User: The target is avidin/streptavidin from Shewanella denitrificans: MAMAQELTAMSAWVNQDGSTLYINSINAQGELTGSYINRAAGFACQNSPYPVNGWVFGTAISFSTKWLNSVESCNSITSWSGFYINTGGQGKISTLWQLVVNGSSSPSQILKGQDVFSQTSA

The starting nanobody, numbered sequentially like the target, is: DVQLVESGGGLVQPGGSLRLSCAYSGSTSGIIIMDWYRQAPGKERELVAGIVFGLPGTADSTNYADSVKGRFTISRDSAKNTVYLQMNSLKPEDTAVYYCNAFVRTEYGVEQYWGQGTQVTVSS

Modelled complex:
């Protein structure tokens, strides 16, 4: 599947809060691996890399991280779903995200928001 | 591996300026992000400024803690393998050990490397 040619591996993307998504690889099946460095205010698990896994299909993208690494645990998972576009020569990934804390028992406990990532390297 | 060496710390009066340097060496082609952190006595380490490296010919992306916006500027000189923190209008609350940190891509993911730190003291 050649759909990943619009999104490239070994690329870095910075969002409005200063958090970075690093895309390490996208294979022929569209499977994405990477790392996420969080800098959003109001959430712990900042300033260290968390593993990312997800999918790319053409301009569509999804990825998730479990907030557990050797530094810290925030007992939760965030998933981002979004799309890639190029505007004026600047690549962007616009997403909606959901964060679920371990032990949630109602959809109303799911946190959500929007992140827009701009490409800084590739 | 990446090695980081900070320099430029010292004693300065309030309102003064300092420029910190972080020289990086080793396997530097994998560096994605370099940051300055600081840690005051009895406090948690906090991010001060970060720079996400752009490709050759493209701009870097920078970010700052609210407490330093407008006063501190992070930059780099790739020819000298050095990241700088220009600190202007220094205040006593800026007193801390300042650390350089690098996020480096590897075949297994992203790893962090830290320098030893440089002391900045803002006191009359």
């Amino acid at each position: 599947m050649a759909m990943a040619q619009e999104l490239t591996a070994m690329s870095a993307w910075v969002n409005q809060d200063g958090s970075t998504l690093y895309i390490n690889s996208i294979n022929a099946q569209g499977e994405l691996t990477g790392s996420y460095i969080n800098r959003a205010a109001g959430f712990a698990c900042q300033n260290s890399p968390y593993p990312v896994n997800g999918w790319v299909f053409g301009t569509a993208i999804s990825f998730s991280t479990k907030w557990l690494n050797s530094v810290e645990s925030c007992n939760s998972i965030t998933s981002w779903s979004g799309f890639y576009i190029n505007t004026g020569g600047q690549g962007k990934i616009s997403t909606l995200w959901q964060l679920v804390v371990n032990g949630s028992s109602s959809p109303s406990q799911i946190l959500k928001g929007q992140d827009v990532f701009s490409q800084t390297s590739a | 591996d990446v090695q980081l060496v900070e320099s430029g710390g010292g004693l300065v009066q309030p309102g003064g300026s300092l420029r910190l340097s972080c020289a990086y060496s080793g396997s530097t082609s994998g560096i994605i992000i370099m940051d300055w952190y600081r840690q005051a006595p009895g406090k948690e380490r906090e991010l001060v400024a970060g720079i996400v490296f752009g490709l050759p010919g493209t701009a870097d992306s920078t970010n700052y803690a609210d407490s330093v916006k407008g006063r501190f500027t992070i930059s780099r000189d790739s020819a000298k393998n050095t990241v700088y923190l220009q600190m202007n209008s220094l205040k006593p609350e800026d007193t801390a050990v300042y650390y350089c940190n690098a996020f480096v891509r590897t075949e297994y993911g992203v790893e962090q490397y830290w320098g030893q730190g440089t002391q900045v003291t803002v006191s009359s």

Reply: All structures and binding outcomes here come from computation, not measurement.

User: What about asparagine in place of Ile33, a nanobody CDR1 residue resting against target Thr20?

Reply: It is predicted to bind far worse. The candidate has no dependable placement on the target, perhaps because a polar amide cannot replace isoleucine's hydrophobic contact.

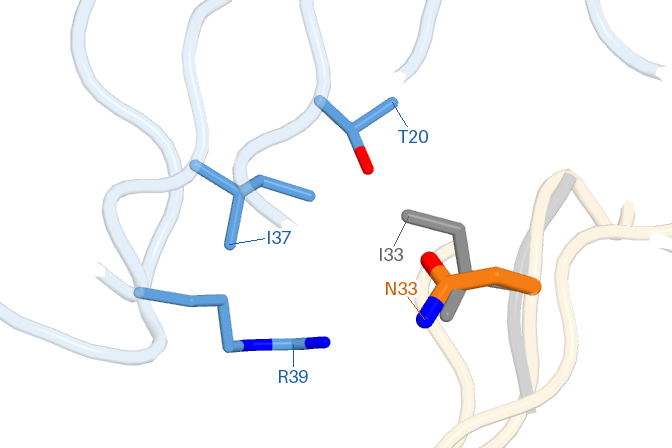
Ile33 (gray) and its asparagine replacement (orange), with target Thr20, Ile37 and Arg39 (blue). Dashes in these pictures mark polar contacts in a single prediction; the text counts only contacts that most of the models share.

User: Next door, Ile32 lies against target Tyr22. What does phenylalanine do there?

Reply: Predicted binding is about the same, so the starting design remains the incumbent. The ring keeps Tyr22 and also reaches target Ala12 and Thr20, with no evident gain.

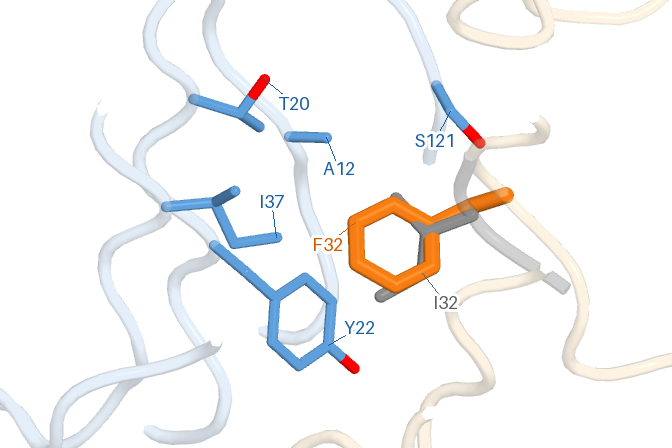
Phenylalanine in place of Ile32, with target Ala12, Thr20 and Tyr22.

User: And lysine in place of Asp35, the CDR1 residue that forms a salt bridge with target Arg39?

Reply: That swap is predicted to diminish binding. The docking becomes uncertain, plausibly because an attractive charge pair turns into a repulsive one.

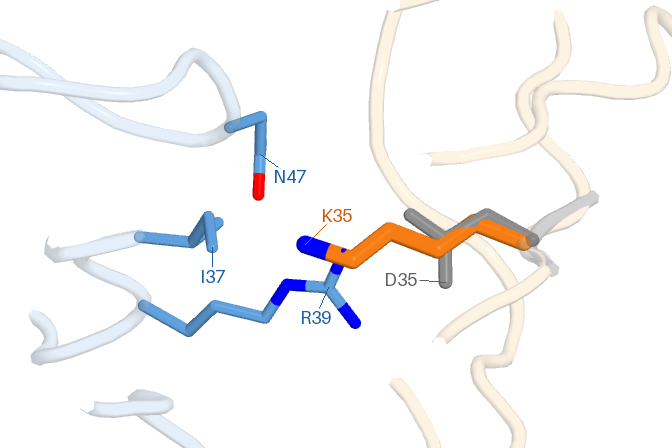
Lysine in place of Asp35, overlaid on the earlier pose, with target Ile37, Arg39 and Asn47.

User: How about valine in place of Ile33, against target Thr20?

Reply: It is predicted to be severely damaging. No reliable arrangement emerges. Valine is only one carbon smaller, so hydrophobicity alone seems insufficient and reach may matter too.

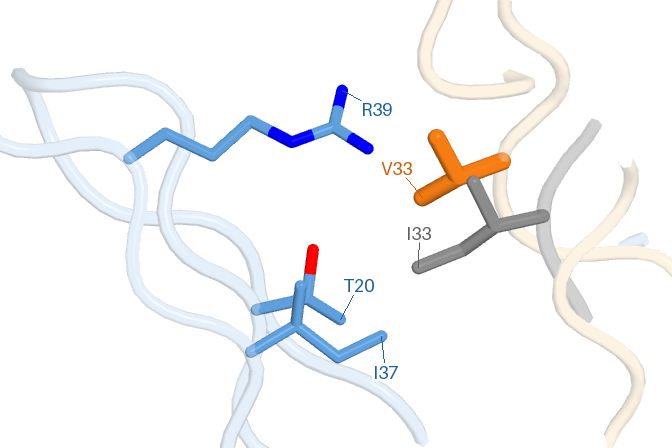
Valine in place of Ile33, with target Thr20, Ile37 and Arg39.

User: In CDR3, Gln112 hydrogen-bonds to the backbone of target Asn47 and touches Ser48 and Pro49. What if it becomes asparagine?

Reply: The candidate is predicted to bind much worse. Its position on the target is unresolved, and the shorter side chain may leave the amide too far from that backbone.

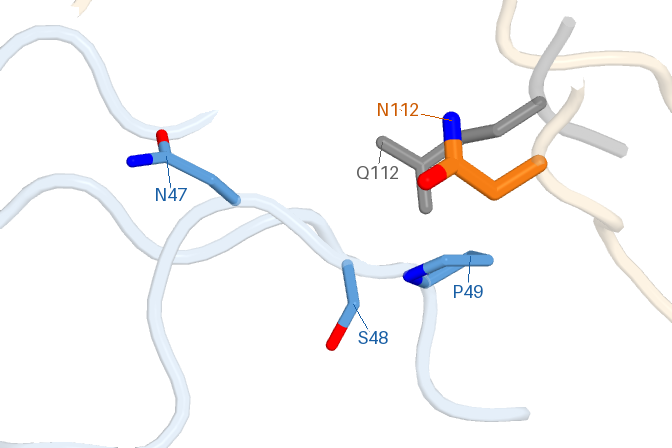
Asparagine in place of Gln112, with target Asn47, Ser48 and Pro49.

User: Take proline in place of Leu55, glutamate in place of Thr58 and methionine in place of Arg105 together. In CDR2, Leu55 touches target Ser121 and Ala122, while Thr58 has no consistent partner. In CDR3, Arg105 leans on target Tyr22.

Reply: The combination is predicted to boost binding and becomes the incumbent. The nanobody shifts: Pro55 meets target Gln119, Glu58 grazes Gln90, and Met105 covers Met10, Ser11 and Tyr22. Its Ile32 gains target Ala12, while its Tyr37, Leu47 and Val52 lose target Asn47, Arg39 and Thr120, respectively. Methionine may suit that partly nonpolar patch and proline may stiffen the loop, but no single swap can take the credit.

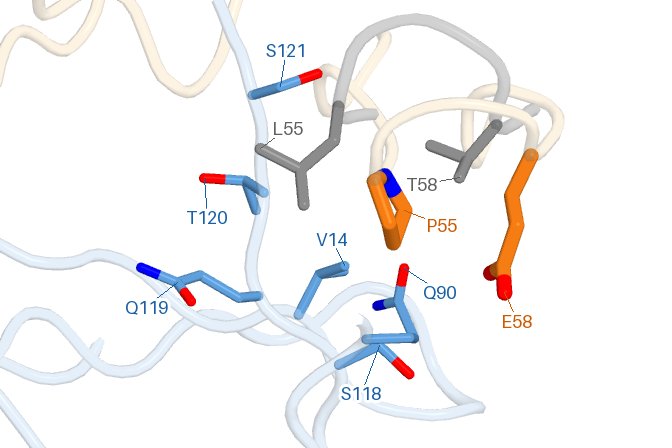
Proline for Leu55 and glutamate for Thr58, with the old binder overlaid on the new pose, near target Gln90, Gln119 and Ser121.

User: What about tryptophan in place of Phe53, which only brushes target Thr120 and Ser121 from CDR2?

Reply: This is predicted to be advantageous and is carried forward. The backbones of Trp53 and neighboring Gly54 now hydrogen-bond to target Thr120, which the nanobody's Ile32 also reaches. The larger ring probably helps indirectly, by settling the loop against the target's C-terminal tail.

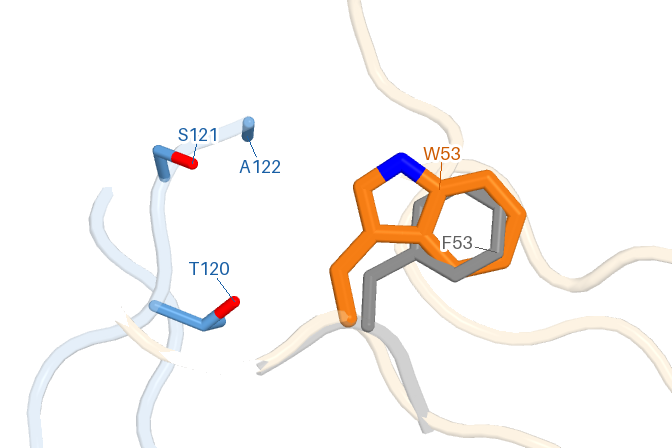
Tryptophan in place of Phe53, with target Thr120, Ser121 and Ala122.

User: And isoleucine in place of Thr106, a CDR3 residue skimming target Met10 and Asn24?

Reply: It is predicted to bind worse than the incumbent. Isoleucine makes the same faint contacts, while the nanobody's Val110 loses target Ser35. The extra hydrophobic bulk apparently finds nothing to fill.

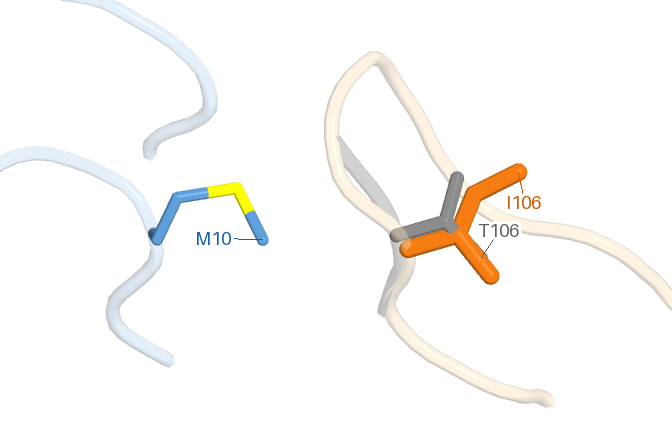
Isoleucine in place of Thr106, with target Met10.

User: Pro55 now sits against target Ser118. How does histidine fare there?

Reply: It is predicted to diminish binding sharply. Histidine merely grazes target Gln119, Thr120 and Ser121, and Thr120 loses its contacts with the nanobody's Ile32, Trp53 and Gly54. Proline's constrained backbone may be what holds the loop in position.

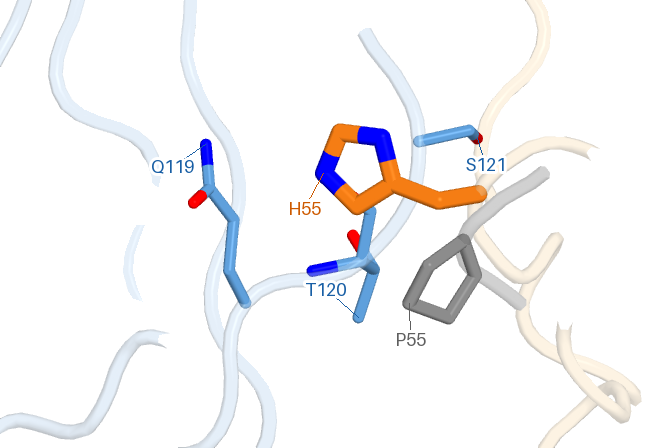
Histidine in place of Pro55, with the old binder overlaid on the new pose, near target Gln119, Thr120 and Ser121.

User: What about asparagine in place of Gly54, whose backbone hydrogen-bonds to target Thr120?

Reply: The prediction is for far worse binding. Asn54 just brushes target Val14 and Ser121. Both CDR2 hydrogen bonds to Thr120 disappear, and the nanobody's Ile32 leaves target Tyr22 and Thr120. New contacts elsewhere do not compensate, suggesting this turn needs glycine's small size or backbone freedom.

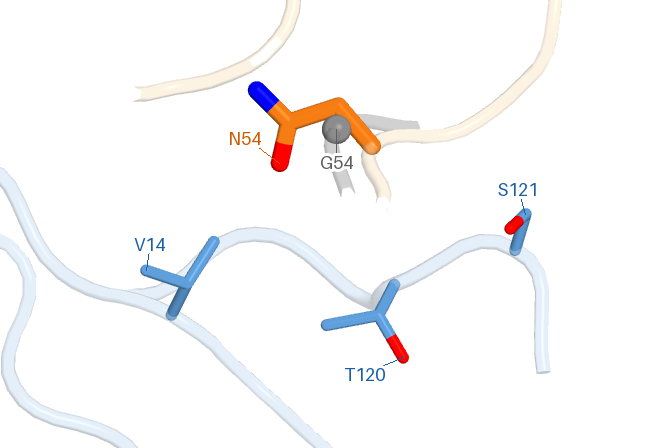
Asparagine in place of Gly54, with target Val14, Thr120 and Ser121.

User: Suppose histidine goes in place of Asp35, the salt-bridge partner of target Arg39.

Reply: That is predicted to be highly damaging. The complex has no trustworthy geometry. Like lysine, histidine lacks the negative charge that Arg39 seems to require.

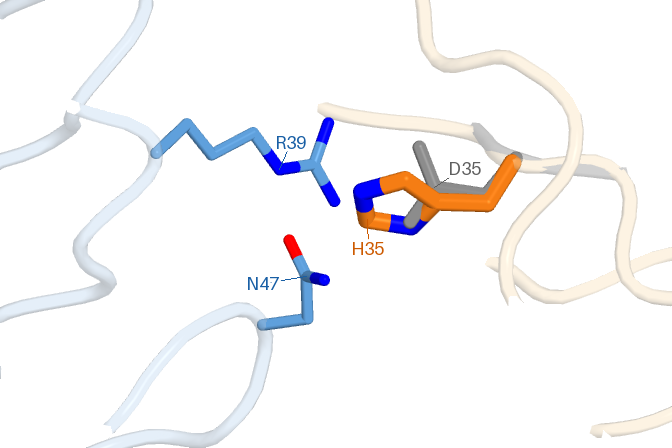
Histidine in place of Asp35, overlaid on the earlier pose, with target Arg39 and Asn47.

User: Ile33 touches target Thr20 and Ile37 in the incumbent. What does tyrosine do there?

Reply: It is predicted to bind far worse. Again the docking is uncertain. With polar, smaller and larger replacements all faring poorly, this spot appears to fit isoleucine closely.

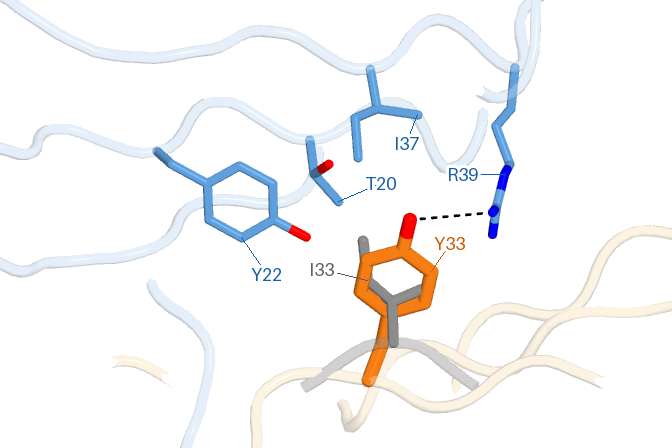
Tyrosine in place of Ile33, with target Thr20, Tyr22, Ile37 and Arg39.

User: What about phenylalanine in place of Ile32 on the current incumbent, where Ile32 touches target Ala12, Tyr22, Thr120 and Ala122?

Reply: This time it is predicted to bind better, and it becomes the incumbent. The ring rests on target Ala12 and Thr20. CDR2 gives up its hydrogen bonds to target Thr120, and its Gly54 bonds to Ser121 instead, including backbone to backbone. The nanobody's Met105 trades target Met10 for Ala122. The swap's value evidently depends on context, perhaps on how the earlier changes position the target's tail.

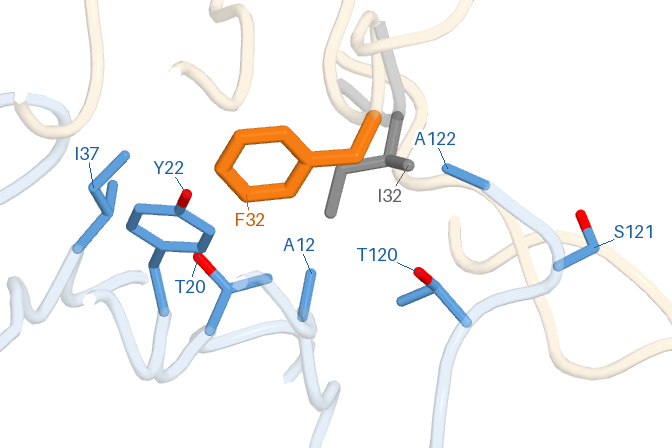
Phenylalanine in place of Ile32, with target Ala12, Thr20, Tyr22 and Ser121.

User: And asparagine in place of Gly109, which lightly touches target Tyr22 and Asn24 from CDR3?

Reply: It is predicted to be tolerated, without gain, so the incumbent stays. Asn109 hydrogen-bonds to target Asn24, Ser35 and the Gly34 backbone, but the nanobody's Glu107 loses its bond to Asn24. That loss and the cost of shedding water may offset the new bonds.

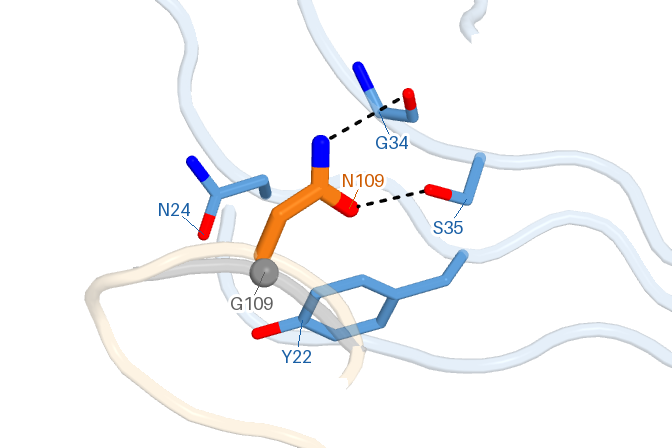
Asparagine in place of Gly109, with target Tyr22, Asn24, Gly34 and Ser35.

User: How about alanine in place of Gly54, now hydrogen-bonded to target Ser121?

Reply: A large drop in binding is predicted. Alanine still bonds to Ser121, but the backbone-to-backbone link goes, as does the bond from the nanobody's framework Asn63 to target Arg39. Even a methyl group seems to disturb the turn.

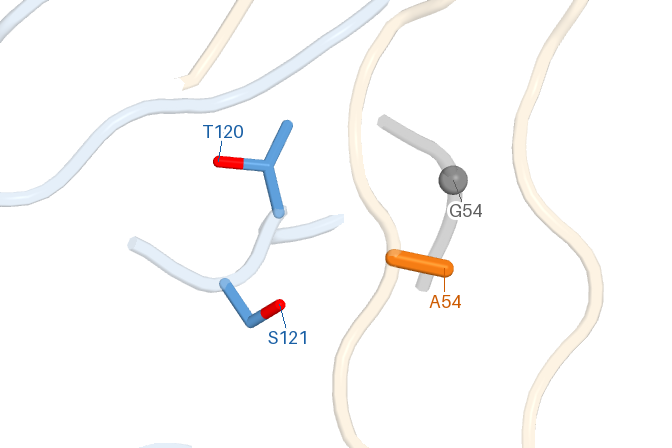
Alanine in place of Gly54, with target Thr120 and Ser121.

User: Consider leucine in place of Gly50, arginine in place of Gly54 and leucine in place of Pro56, all in CDR2. Gly50 grazes target Arg39, Gly54 bonds to target Ser121, and Pro56 rests against that serine.

Reply: Together they are predicted to diminish binding greatly. Leu50 contacts target Arg39, and Arg54 touches Val14 and bonds to Ser118, but Leu56 finds no lasting partner. The hold on Ser121 is gone, along with the bond from the nanobody's Asn63 to Arg39. Losing Gly54 could be enough, though the effects cannot be separated.

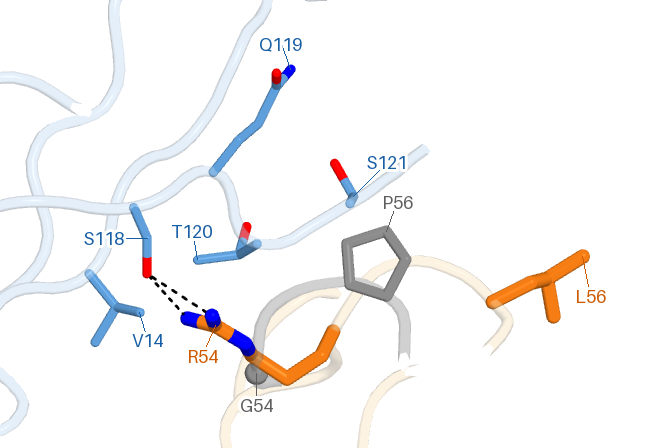
Arginine for Gly54 and leucine for Pro56, with target Val14, Ser118 and Ser121.

User: What about just leucine in place of Gly54, at the contact with target Ser121?

Reply: It is predicted to bind much worse. Leu54 keeps a bond to Ser121, while the backbone-to-backbone link passes to Trp53. The nanobody's Phe32, Trp53 and Pro56 slip off target Thr20, Ala122 and Ser121, respectively. Once more, a side chain here appears to rearrange the loop.

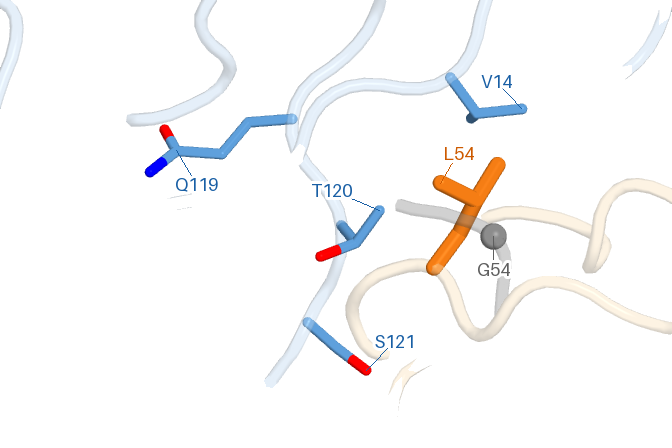
Leucine in place of Gly54, with target Val14, Gln119, Thr120 and Ser121.

User: And alanine in place of Pro55, which now only skims target Ser118 through Ser121?

Reply: That swap is predicted to be very damaging. Alanine's own contacts are similarly faint, yet the nanobody's Phe32, Asn63 and Met105 lose target Thr20, Arg39 and Ser11, respectively. Together with the histidine result, this suggests proline matters mainly for loop shape.

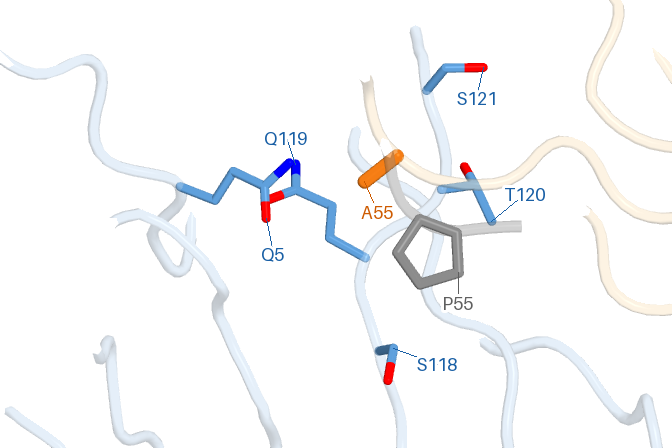
Alanine in place of Pro55, with target Ser118, Gln119, Thr120 and Ser121.

User: Which design comes out best overall?

Reply: The incumbent carrying Phe32, Trp53, Pro55, Glu58 and Met105 is predicted to bind far better than the start, with a confidently modelled interface. Its sequence is: DVQLVESGGGLVQPGGSLRLSCAYSGSTSGIFIMDWYRQAPGKERELVAGIVWGPPGEADSTNYADSVKGRFTISRDSAKNTVYLQMNSLKPEDTAVYYCNAFVMTEYGVEQYWGQGTQVTVSS

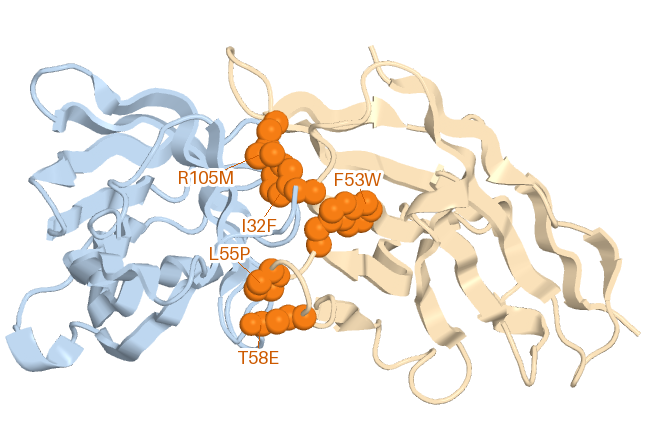
The final complex, with the target pale blue, the nanobody pale orange and the changed side chains as orange spheres.

User: What does this target want from a binder?

Reply: The predictions favor hydrophobic cover over the target's strand face: the nanobody's Phe32 on Ala12 and Thr20, its Ile33 on Thr20, and its Phe103 on Ile37 and Pro49. Its Met105 spans target Ser11, Ala12, Tyr22 and Ala122, although that swap is never assessed alone. Target Arg39 calls for a negative partner, supplied by the nanobody's Asp35.

At the target's tail, they favor a precisely shaped CDR2, with bulky Trp53 against Ala122, Gly54 hydrogen-bonding to Ser121, and Pro55 apparently bracing the turn.

They disfavor any tested side chain at nanobody position 54, replacing Ile33 or Pro55, removing the charge at 35, isoleucine at 106 and, at least in the starting pose, shortening Gln112. Extra contacts alone, as with Asn109, need not improve predicted binding.